# Designing a minibinder against FlgN

The target is the FlgN protein: MSEAVNYLQVLSESLDKKIDILKQLEALTAAQKEIIDKGEFDEEAFNDNVDSKAALIDELEKLDTGFQILYDNIKNQIEGNKDRYKQEIAALQVKIKTITDLSLALQVAEQRNNVIVRNRFNSIRKDVYQAKKNREVASNYYKSMNNISSQSYFMDKKK

The starting minibinder is: SLLLIKYYRVHLRPIQPPITAYSFAIDVEEMVAKGTGDKALEQLIKNLKALKAKAEGDWEEVEEQLEEEIAIEAAQ

This is the structural model for those sequences.
């Protein structure tokens, strides 16, 4: 198959696109950290950031699906002829190393953000719970006042 | 909250960038290493598998966090 070199070139170009997407994900993850570290939590900015990350992951899923199909089709041919394709394989390995380094950086940054996000939303939930409890106390007080008012009204009817 | 559930769902997507990247790296390096006895490649593959396992553990932790948040939301 003289086309194996062409397939390896297409795979290599697909890895370039993956590198670009991973760099954008890294930037959005850094931006996410800035949003969750601010004293006042900007929900709209956080939501927009999550949407932007989701869109990039959608693009990456399409790339990975296409890449996997193509690679699976030629894997055995290049495995049986590693010396013939050694330059093309080496070029892929260089890009794979770059992708691995970016993925590790992303993994670390996302784990850090996950801790901060959890702490931030736990703090927000605590504030909501306290407000709900305050409303319940007020409601019980007004029920007591209405009960006293009903006694007064009942006394008036006895006349 | 719904926003936190959305955050967790994005991080539980079926294709996780680190996991798929490590999986492909392992596949290629195993293909290159096959039949060679190359100790440096064997160590690289071992290290990549450790990175993948760590990423999978992170993913599983997010899954637990999502389930917990869904239960909180359902109780409200």
């Amino acid at each position: 198959m003289s086309e194996a070199v062409n397939y390896l070139q297409v795979l290599s170009e697909s890895l370039d696109k993956k590198i670009d997407i991973l760099k954008q994900l890294e930037a959005l993850t850094a931006a996410q950290k800035e949003i969750i570290d601010k004293g006042e939590f900007d929900e709209e900015a956080f939501n927009d950031n999550v949407d932007s990350k989701a869109a990039l992951i959608d693009e990456l899923e399409k790339l990975d699906t296409g890449f996997q199909i193509l690679y699976d089709n030629i894997k055995n041919q290049i495995e049986g002829n590693k010396d013939r394709y050694k330059q093309e394989i080496a070029a892929l390995q260089v890009k794979i190393k770059t992708i691995t380094d970016l993925s590790l950086a992303l993994q670390v940054a996302e784990q850090r953000n996950n801790v901060i996000v959890r702490n931030r939303f736990n703090s927000i939930r605590k504030d909501v719970y306290q407000a709900k409890k305050n409303r319940e106390v007020a409601s019980n007080y007004y029920k007591s006042m209405n009960n006293i008012s009903s006694q007064s009204y009942f006394m008036d009817k006895k006349k | 909250s719904l926003l936190l559930i959305k955050y967790y769902r994005v991080h539980l997507r079926p294709i996780q960038p680190p996991i798929t990247a490590y999986s492909f790296a392992i596949d290629v390096e195993e293909m290159v290493a096959k039949g060679t006895g190359d100790k440096a490649l064997e160590q690289l593959i071992k290290n990549l598998k450790a990175l993948k396992a760590k990423a999978e553990g992170d993913w599983e932790e997010v899954e637990e966090q999502l389930e917990e948040e869904i239960a909180i939301e359902a109780a409200q």

All structures and effects on binding described here come from computation, not from experiment.

## Round 1

Problem: Does the swap Val32Glu in the binder impair predicted binding?

Solution: Yes, severely. In the parent, meaning the best design so far, Val32 rests against target Gln93 and its backbone hydrogen-bonds to target Lys82. The variant cannot be placed reliably on the target, so there are no new contacts to read. Negative charge may be unwelcome at this end of the binder's first helix.

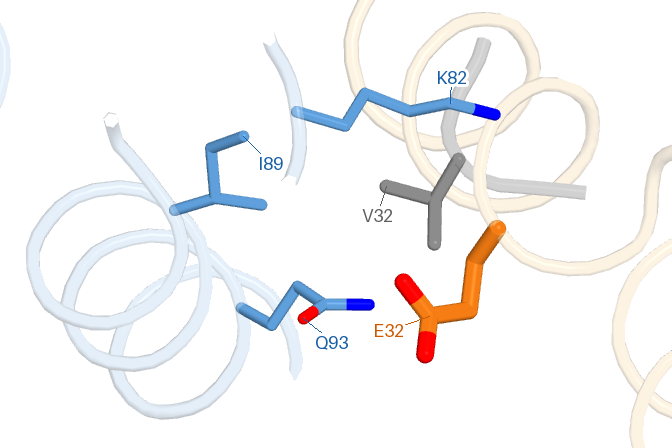
Val32Glu laid onto the parent's pose, with the old side chain gray, the new one orange, and target Lys82, Ile89 and Gln93 blue. The close-ups each come from a single predicted structure, whose polar contacts are dashed; some don't hold up in repeat predictions, and the text doesn't count them.

## Round 2

Problem: Does Glu61Arg, in the binder's second helix, weaken or strengthen the modelled association?

Solution: It does neither, and the parent stays. The glutamate's salt bridge to target Arg118 disappears, and the arginine only grazes target Gln111. That bridge apparently contributes little.

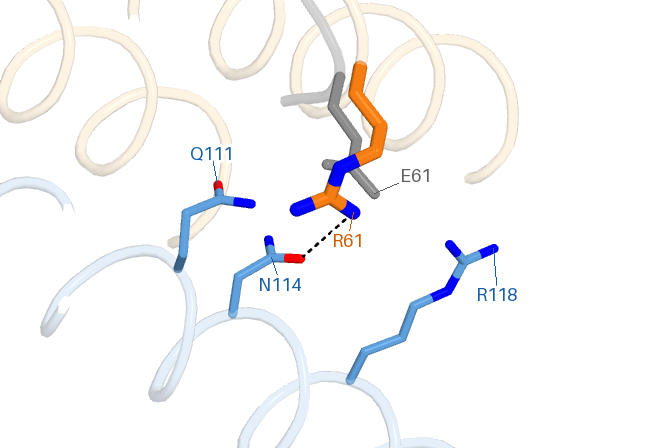
Glu61Arg with target Gln111, Asn114 and Arg118.

## Round 3

Problem: Imagine a binder that differs from the parent only by Met31Ile. How does its predicted affinity compare?

Solution: It is roughly unchanged, and the swap is dropped. Methionine lies against target Ile78, Glu79 and Lys82. The shorter isoleucine keeps the packing on Glu79 and the backbone hydrogen bond to Lys82, which suggests that the extra reach is dispensable.

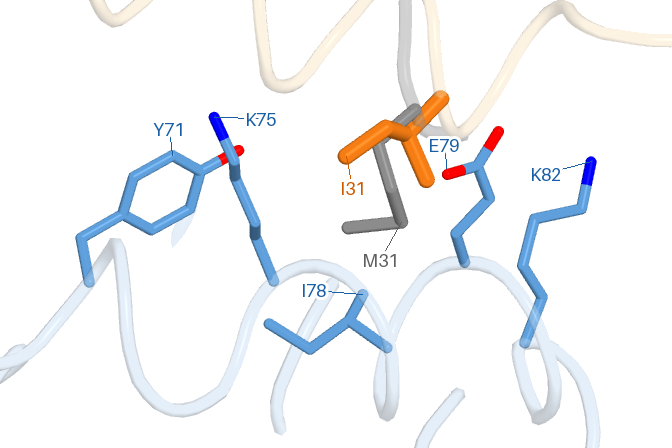
Met31Ile with target Ile78, Glu79 and Lys82.

## Round 4

Problem: Suppose we introduce Glu61His into the binder. What happens to binding?

Solution: Predicted binding stays put, as does the parent. Histidine gives up the salt bridge to target Arg118 and merely brushes target Asn114, again without evident cost.

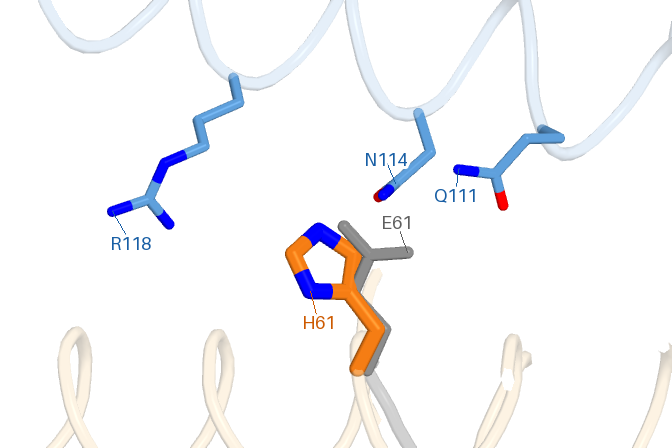
Glu61His with target Gln111, Asn114 and Arg118.

## Round 5

Problem: Does Pro17Glu, midway along the binder's first helix, impair binding?

Solution: No, it improves predicted binding, and the variant becomes the parent. Glutamate keeps proline's contact with target Leu60 and adds a salt bridge to target Lys18, although it also sits near the target's acidic Glu61 and Asp64. The bridge may outweigh that repulsion. Removing a proline, which cannot donate a backbone hydrogen bond, may also steady the helix.

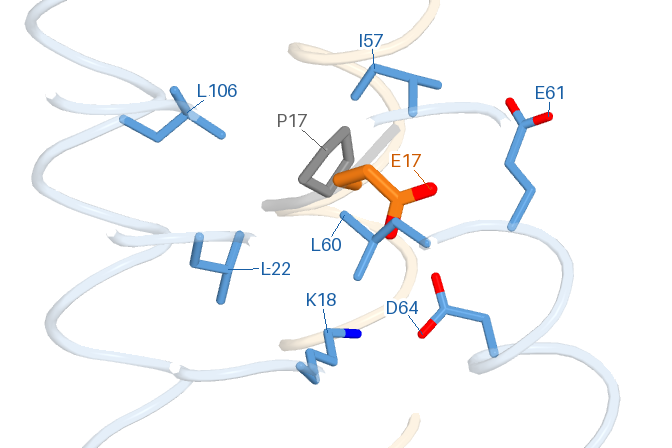
Pro17Glu with target Lys18, Leu60, Glu61 and Asp64.

## Round 6

Problem: Does Phe24Tyr, in the binder's first helix, weaken or strengthen the association?

Solution: Neither is predicted, so phenylalanine stays. Its ring touches target Leu11, Tyr71 and Ile96. Tyrosine keeps Ile96, settles among target Leu15, Lys18, Asp64 and Phe67, and hydrogen-bonds to Asp64. One set of contacts seems to substitute for the other.

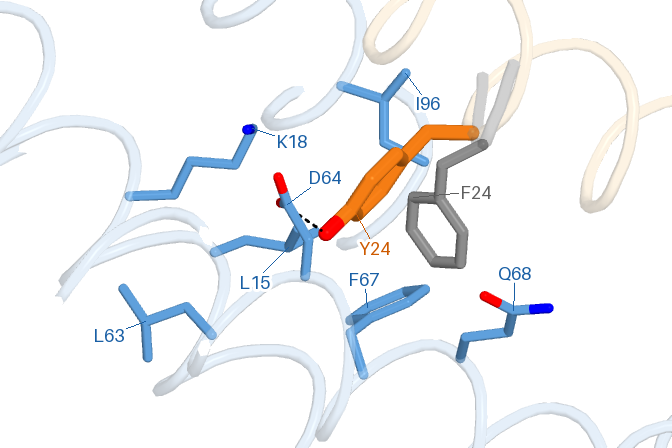
Phe24Tyr with target Leu15, Lys18, Asp64, Phe67 and Ile96.

## Round 7

Problem: Picture the parent with only Arg13Met changed, in its first helix. How does affinity compare?

Solution: Predicted affinity is lower, and the swap is discarded. Arginine lies along target Ile57 and forms salt bridges with target Asp58 and Glu61. Methionine finds target Leu25, Ile57 and Leu60, and the binder shifts its pose. The added hydrophobic contact probably cannot repay the lost charge pairing.

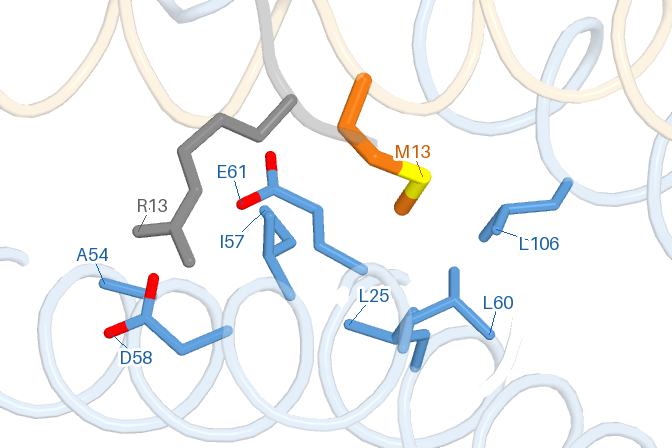
Arg13Met with target Leu25, Ile57, Asp58, Leu60 and Glu61.

## Round 8

Problem: What happens to binding if the binder takes Glu61Gln?

Solution: Computed binding holds steady, and the parent is retained. In this parent the glutamate only skims target Gln111, and glutamine does the same. Charge seems to matter little at this position.

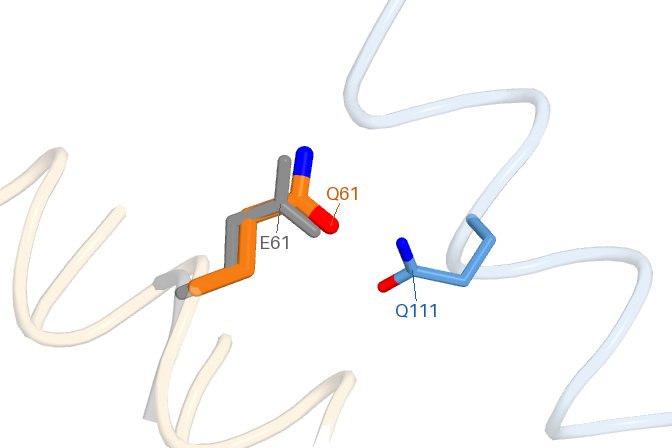
Glu61Gln with target Gln111.

## Round 9

Problem: Does Leu48Phe, in the binder's second helix, impair binding?

Solution: Yes, predicted binding is impaired, so leucine stays. Leucine sits against target Thr100, whereas phenylalanine hardly meets it. Elsewhere, binder Arg13 trades its bridge to target Asp58 for one to Asp64 and approaches the target's positive Lys18. The rigid ring may fit poorly and disturb how the helices sit.

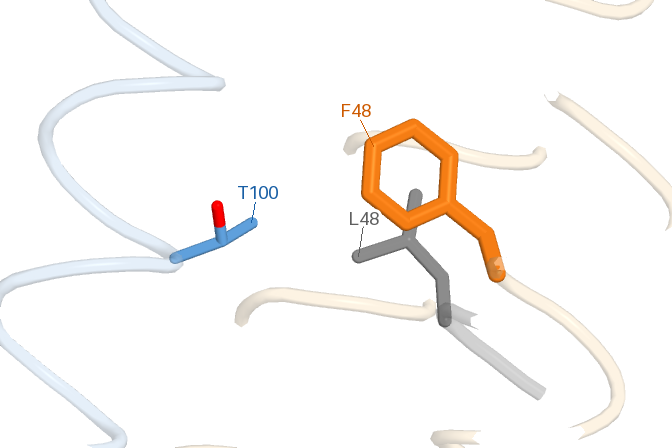
Leu48Phe with target Thr100.

## Round 10

Problem: Does Tyr22Leu, in the binder's first helix, weaken or strengthen the modelled association?

Solution: It does neither, and the parent stands. Tyrosine contacts target Thr100 and Ser103 and hydrogen-bonds to target Gln107 and the Leu104 backbone. Leucine retains only Thr100. The contacts do not readily explain why this loss costs so little.

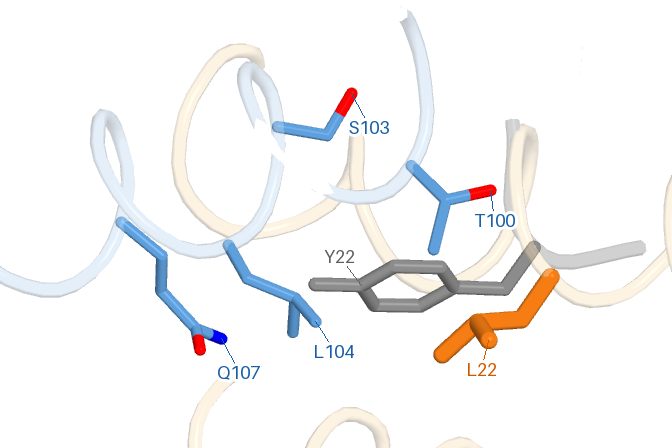
Tyr22Leu with target Thr100, Ser103, Leu104 and Gln107.

## Round 11

Problem: Imagine Ala55Leu as the only change, in the parent's second helix. How does affinity compare?

Solution: Expected affinity is comparable, and alanine remains. Alanine scarcely reaches target Gln107, and leucine makes only glancing contact with target Leu104 and Gln107. The extra bulk seems to find little to grip.

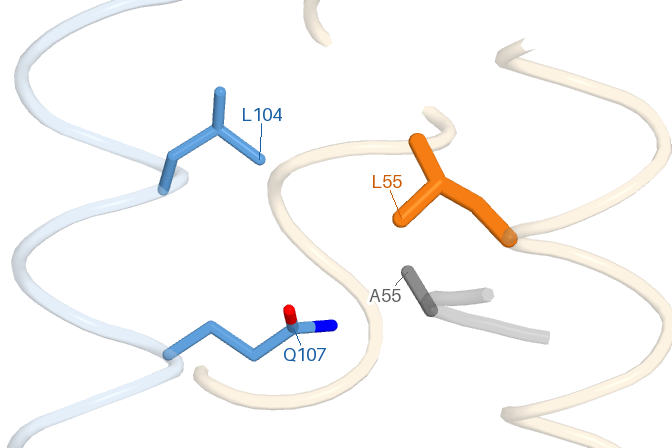
Ala55Leu with target Leu104 and Gln107.

## Round 12

Problem: Suppose we put Ala25Ile into the binder's first helix. What happens to binding?

Solution: Predicted binding falls sharply, and the swap is rejected. Alanine lightly touches target Ile96 and Thr100. Isoleucine presses on Ile96, the pose moves, and binder His11 and Pro14 lose contacts with target Glu110. Probably the helices approach too closely here for a branched side chain. Light contact need not mean spare room.

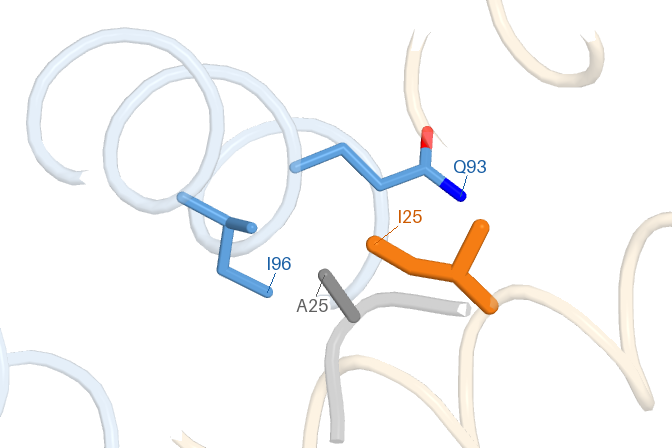
Ala25Ile with target Gln93 and Ile96, the old binder laid onto the new pose.

## Round 13

Problem: Does Val32Trp in the binder impair binding?

Solution: No, predicted binding is left intact, though the swap is not kept. Tryptophan preserves the backbone hydrogen bond to target Lys82 and exchanges packing on target Gln93 for Lys82, Lys86 and Ile89. Since so large a residue fits, glutamate's earlier trouble more likely reflects charge or polarity than size.

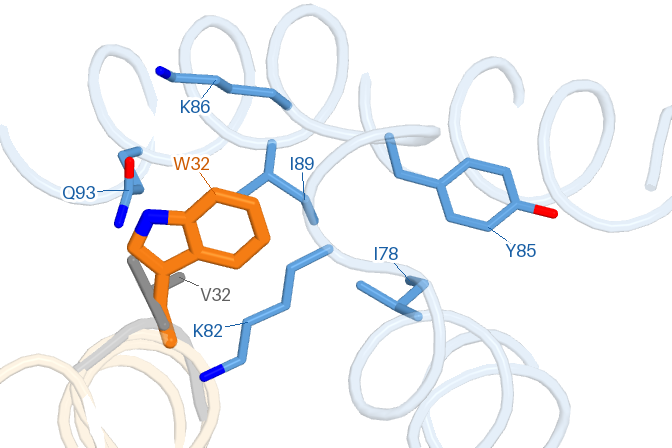
Val32Trp with target Lys82, Lys86, Ile89 and Gln93.

## Round 14

Problem: Does Pro14Gln, in the binder's first helix, weaken or strengthen the association?

Solution: It strengthens the predicted association, and this variant is the new parent. Glutamine keeps proline's packing against target Ile57 and Glu110, and adds hydrogen bonds to target Lys53 and Glu110. An amide can both accept and donate, which suits this oppositely charged pair. Binder Glu17 also moves clear of target Glu61 and Asp64 and nestles against target Lys18 and Leu22. New bonds, eased repulsion and a more regular helix may all contribute.

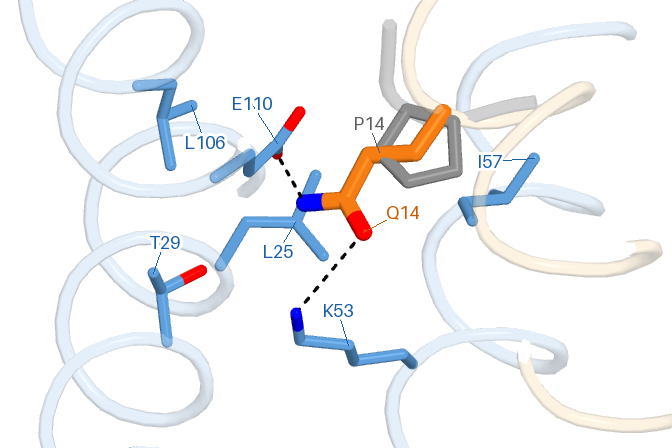
Pro14Gln with target Lys53, Ile57 and Glu110.

## Round 15

Problem: Consider the parent with just Gln65Asn changed, in its second helix. How does affinity compare?

Solution: Predicted affinity is about the same, so glutamine stays. The shorter asparagine still leans on target Arg118 but loses the hydrogen bond to target Asn114. Binder Tyr7 gains one to Asn114, perhaps compensating.

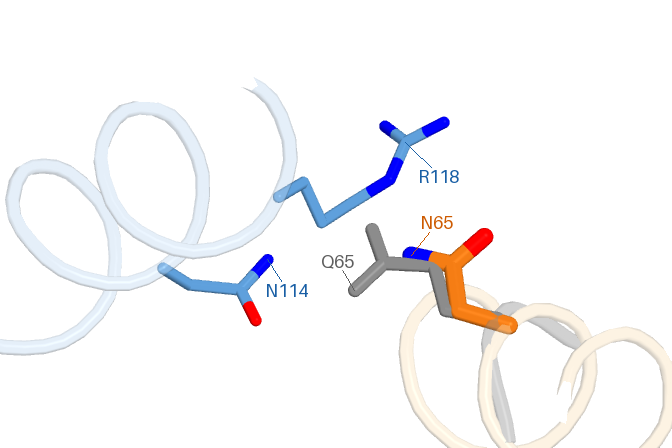
Gln65Asn with target Asn114 and Arg118.

## Round 16

Problem: What happens to binding if we introduce Phe24Met into the binder?

Solution: Modelled binding stays level, and the parent is unchanged. Methionine lies against target Leu15 and Phe67 in place of Leu11, Tyr71 and Ile96. Together with the tyrosine result, this suggests a broad hydrophobic patch that accepts several large side chains.

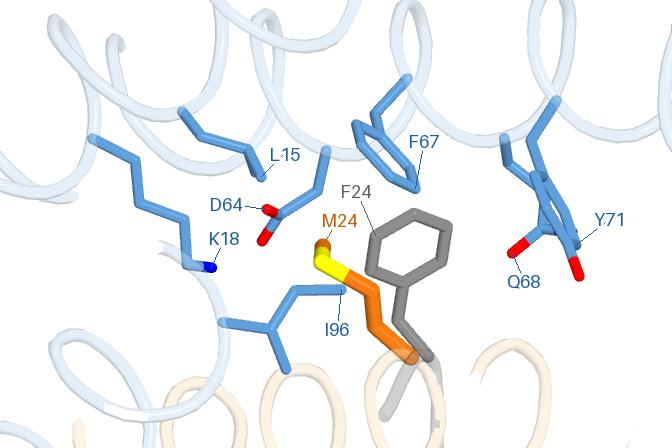
Phe24Met with target Leu15, Phe67, Tyr71 and Ile96.

## Round 17

Problem: Does Pro18Leu, in the binder's first helix, impair binding?

Solution: No, predicted binding is much the same, and the swap is not carried forward. Proline only grazes target Ser103 and Gln107, while leucine packs against both and target Leu106. However, binder Glu17 loses its salt bridge to target Lys18 and again nears target Glu61, so gain and loss may cancel.

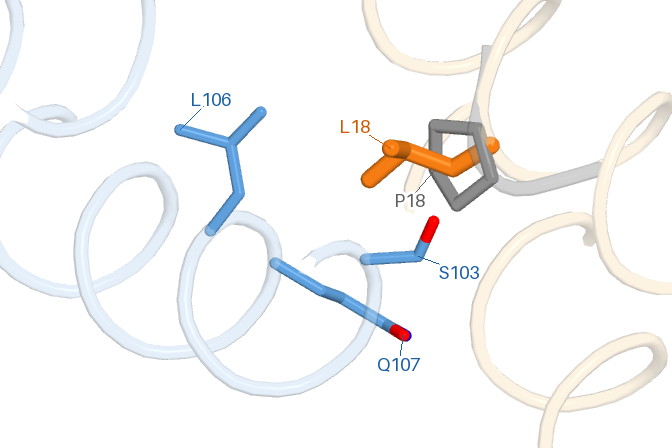
Pro18Leu with target Ser103, Leu106 and Gln107.

## What FlgN wants from a binder

The best design carries Pro14Gln and Pro17Glu and is predicted to bind far better than the start: SLLLIKYYRVHLRQIQEPITAYSFAIDVEEMVAKGTGDKALEQLIKNLKALKAKAEGDWEEVEEQLEEEIAIEAAQ

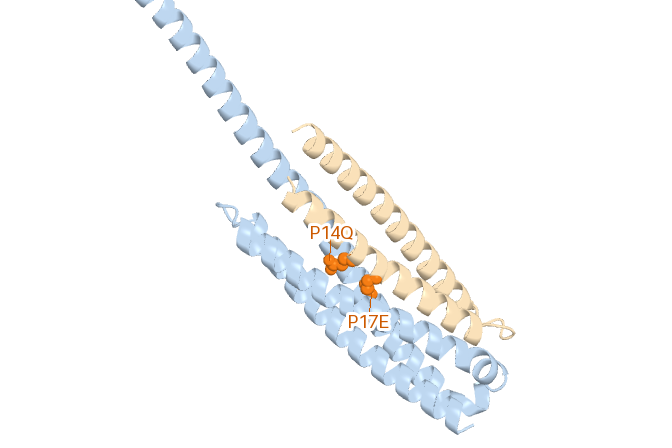
The final complex, with the target pale blue, the binder pale orange, and the side chains changed by Pro14Gln and Pro17Glu as orange spheres.

The predictions favor a long first helix whose middle matches the target's charges. That means arginine at binder position 13 for target Asp58 and Glu61, glutamine at 14 for target Lys53 and Glu110, and glutamate at 17 for target Lys18. Each also lays its side chain against hydrophobic target residues. Both gains replace prolines, but position 18 shows that removing one is not always enough.

On either side, the models show hydrophobic packing. Binder Leu3, Tyr7 and Val10 cover the region around target Phe46 and Val50, although no round tests them. Binder Phe24 and Val28 meet target Tyr71 and Ile96, and tyrosine or methionine serves about equally at 24. Binder positions 22, 31, 55, 61 and 65 tolerate the swaps tried without benefiting.

The predictions also favor keeping a small alanine at binder position 25, leucine at 48, and a hydrophobic residue such as valine or tryptophan at 32. They argue against trading the charge at 13 for hydrophobic contact or placing phenylalanine at 48, and most strongly against branched bulk at 25 and glutamate at 32.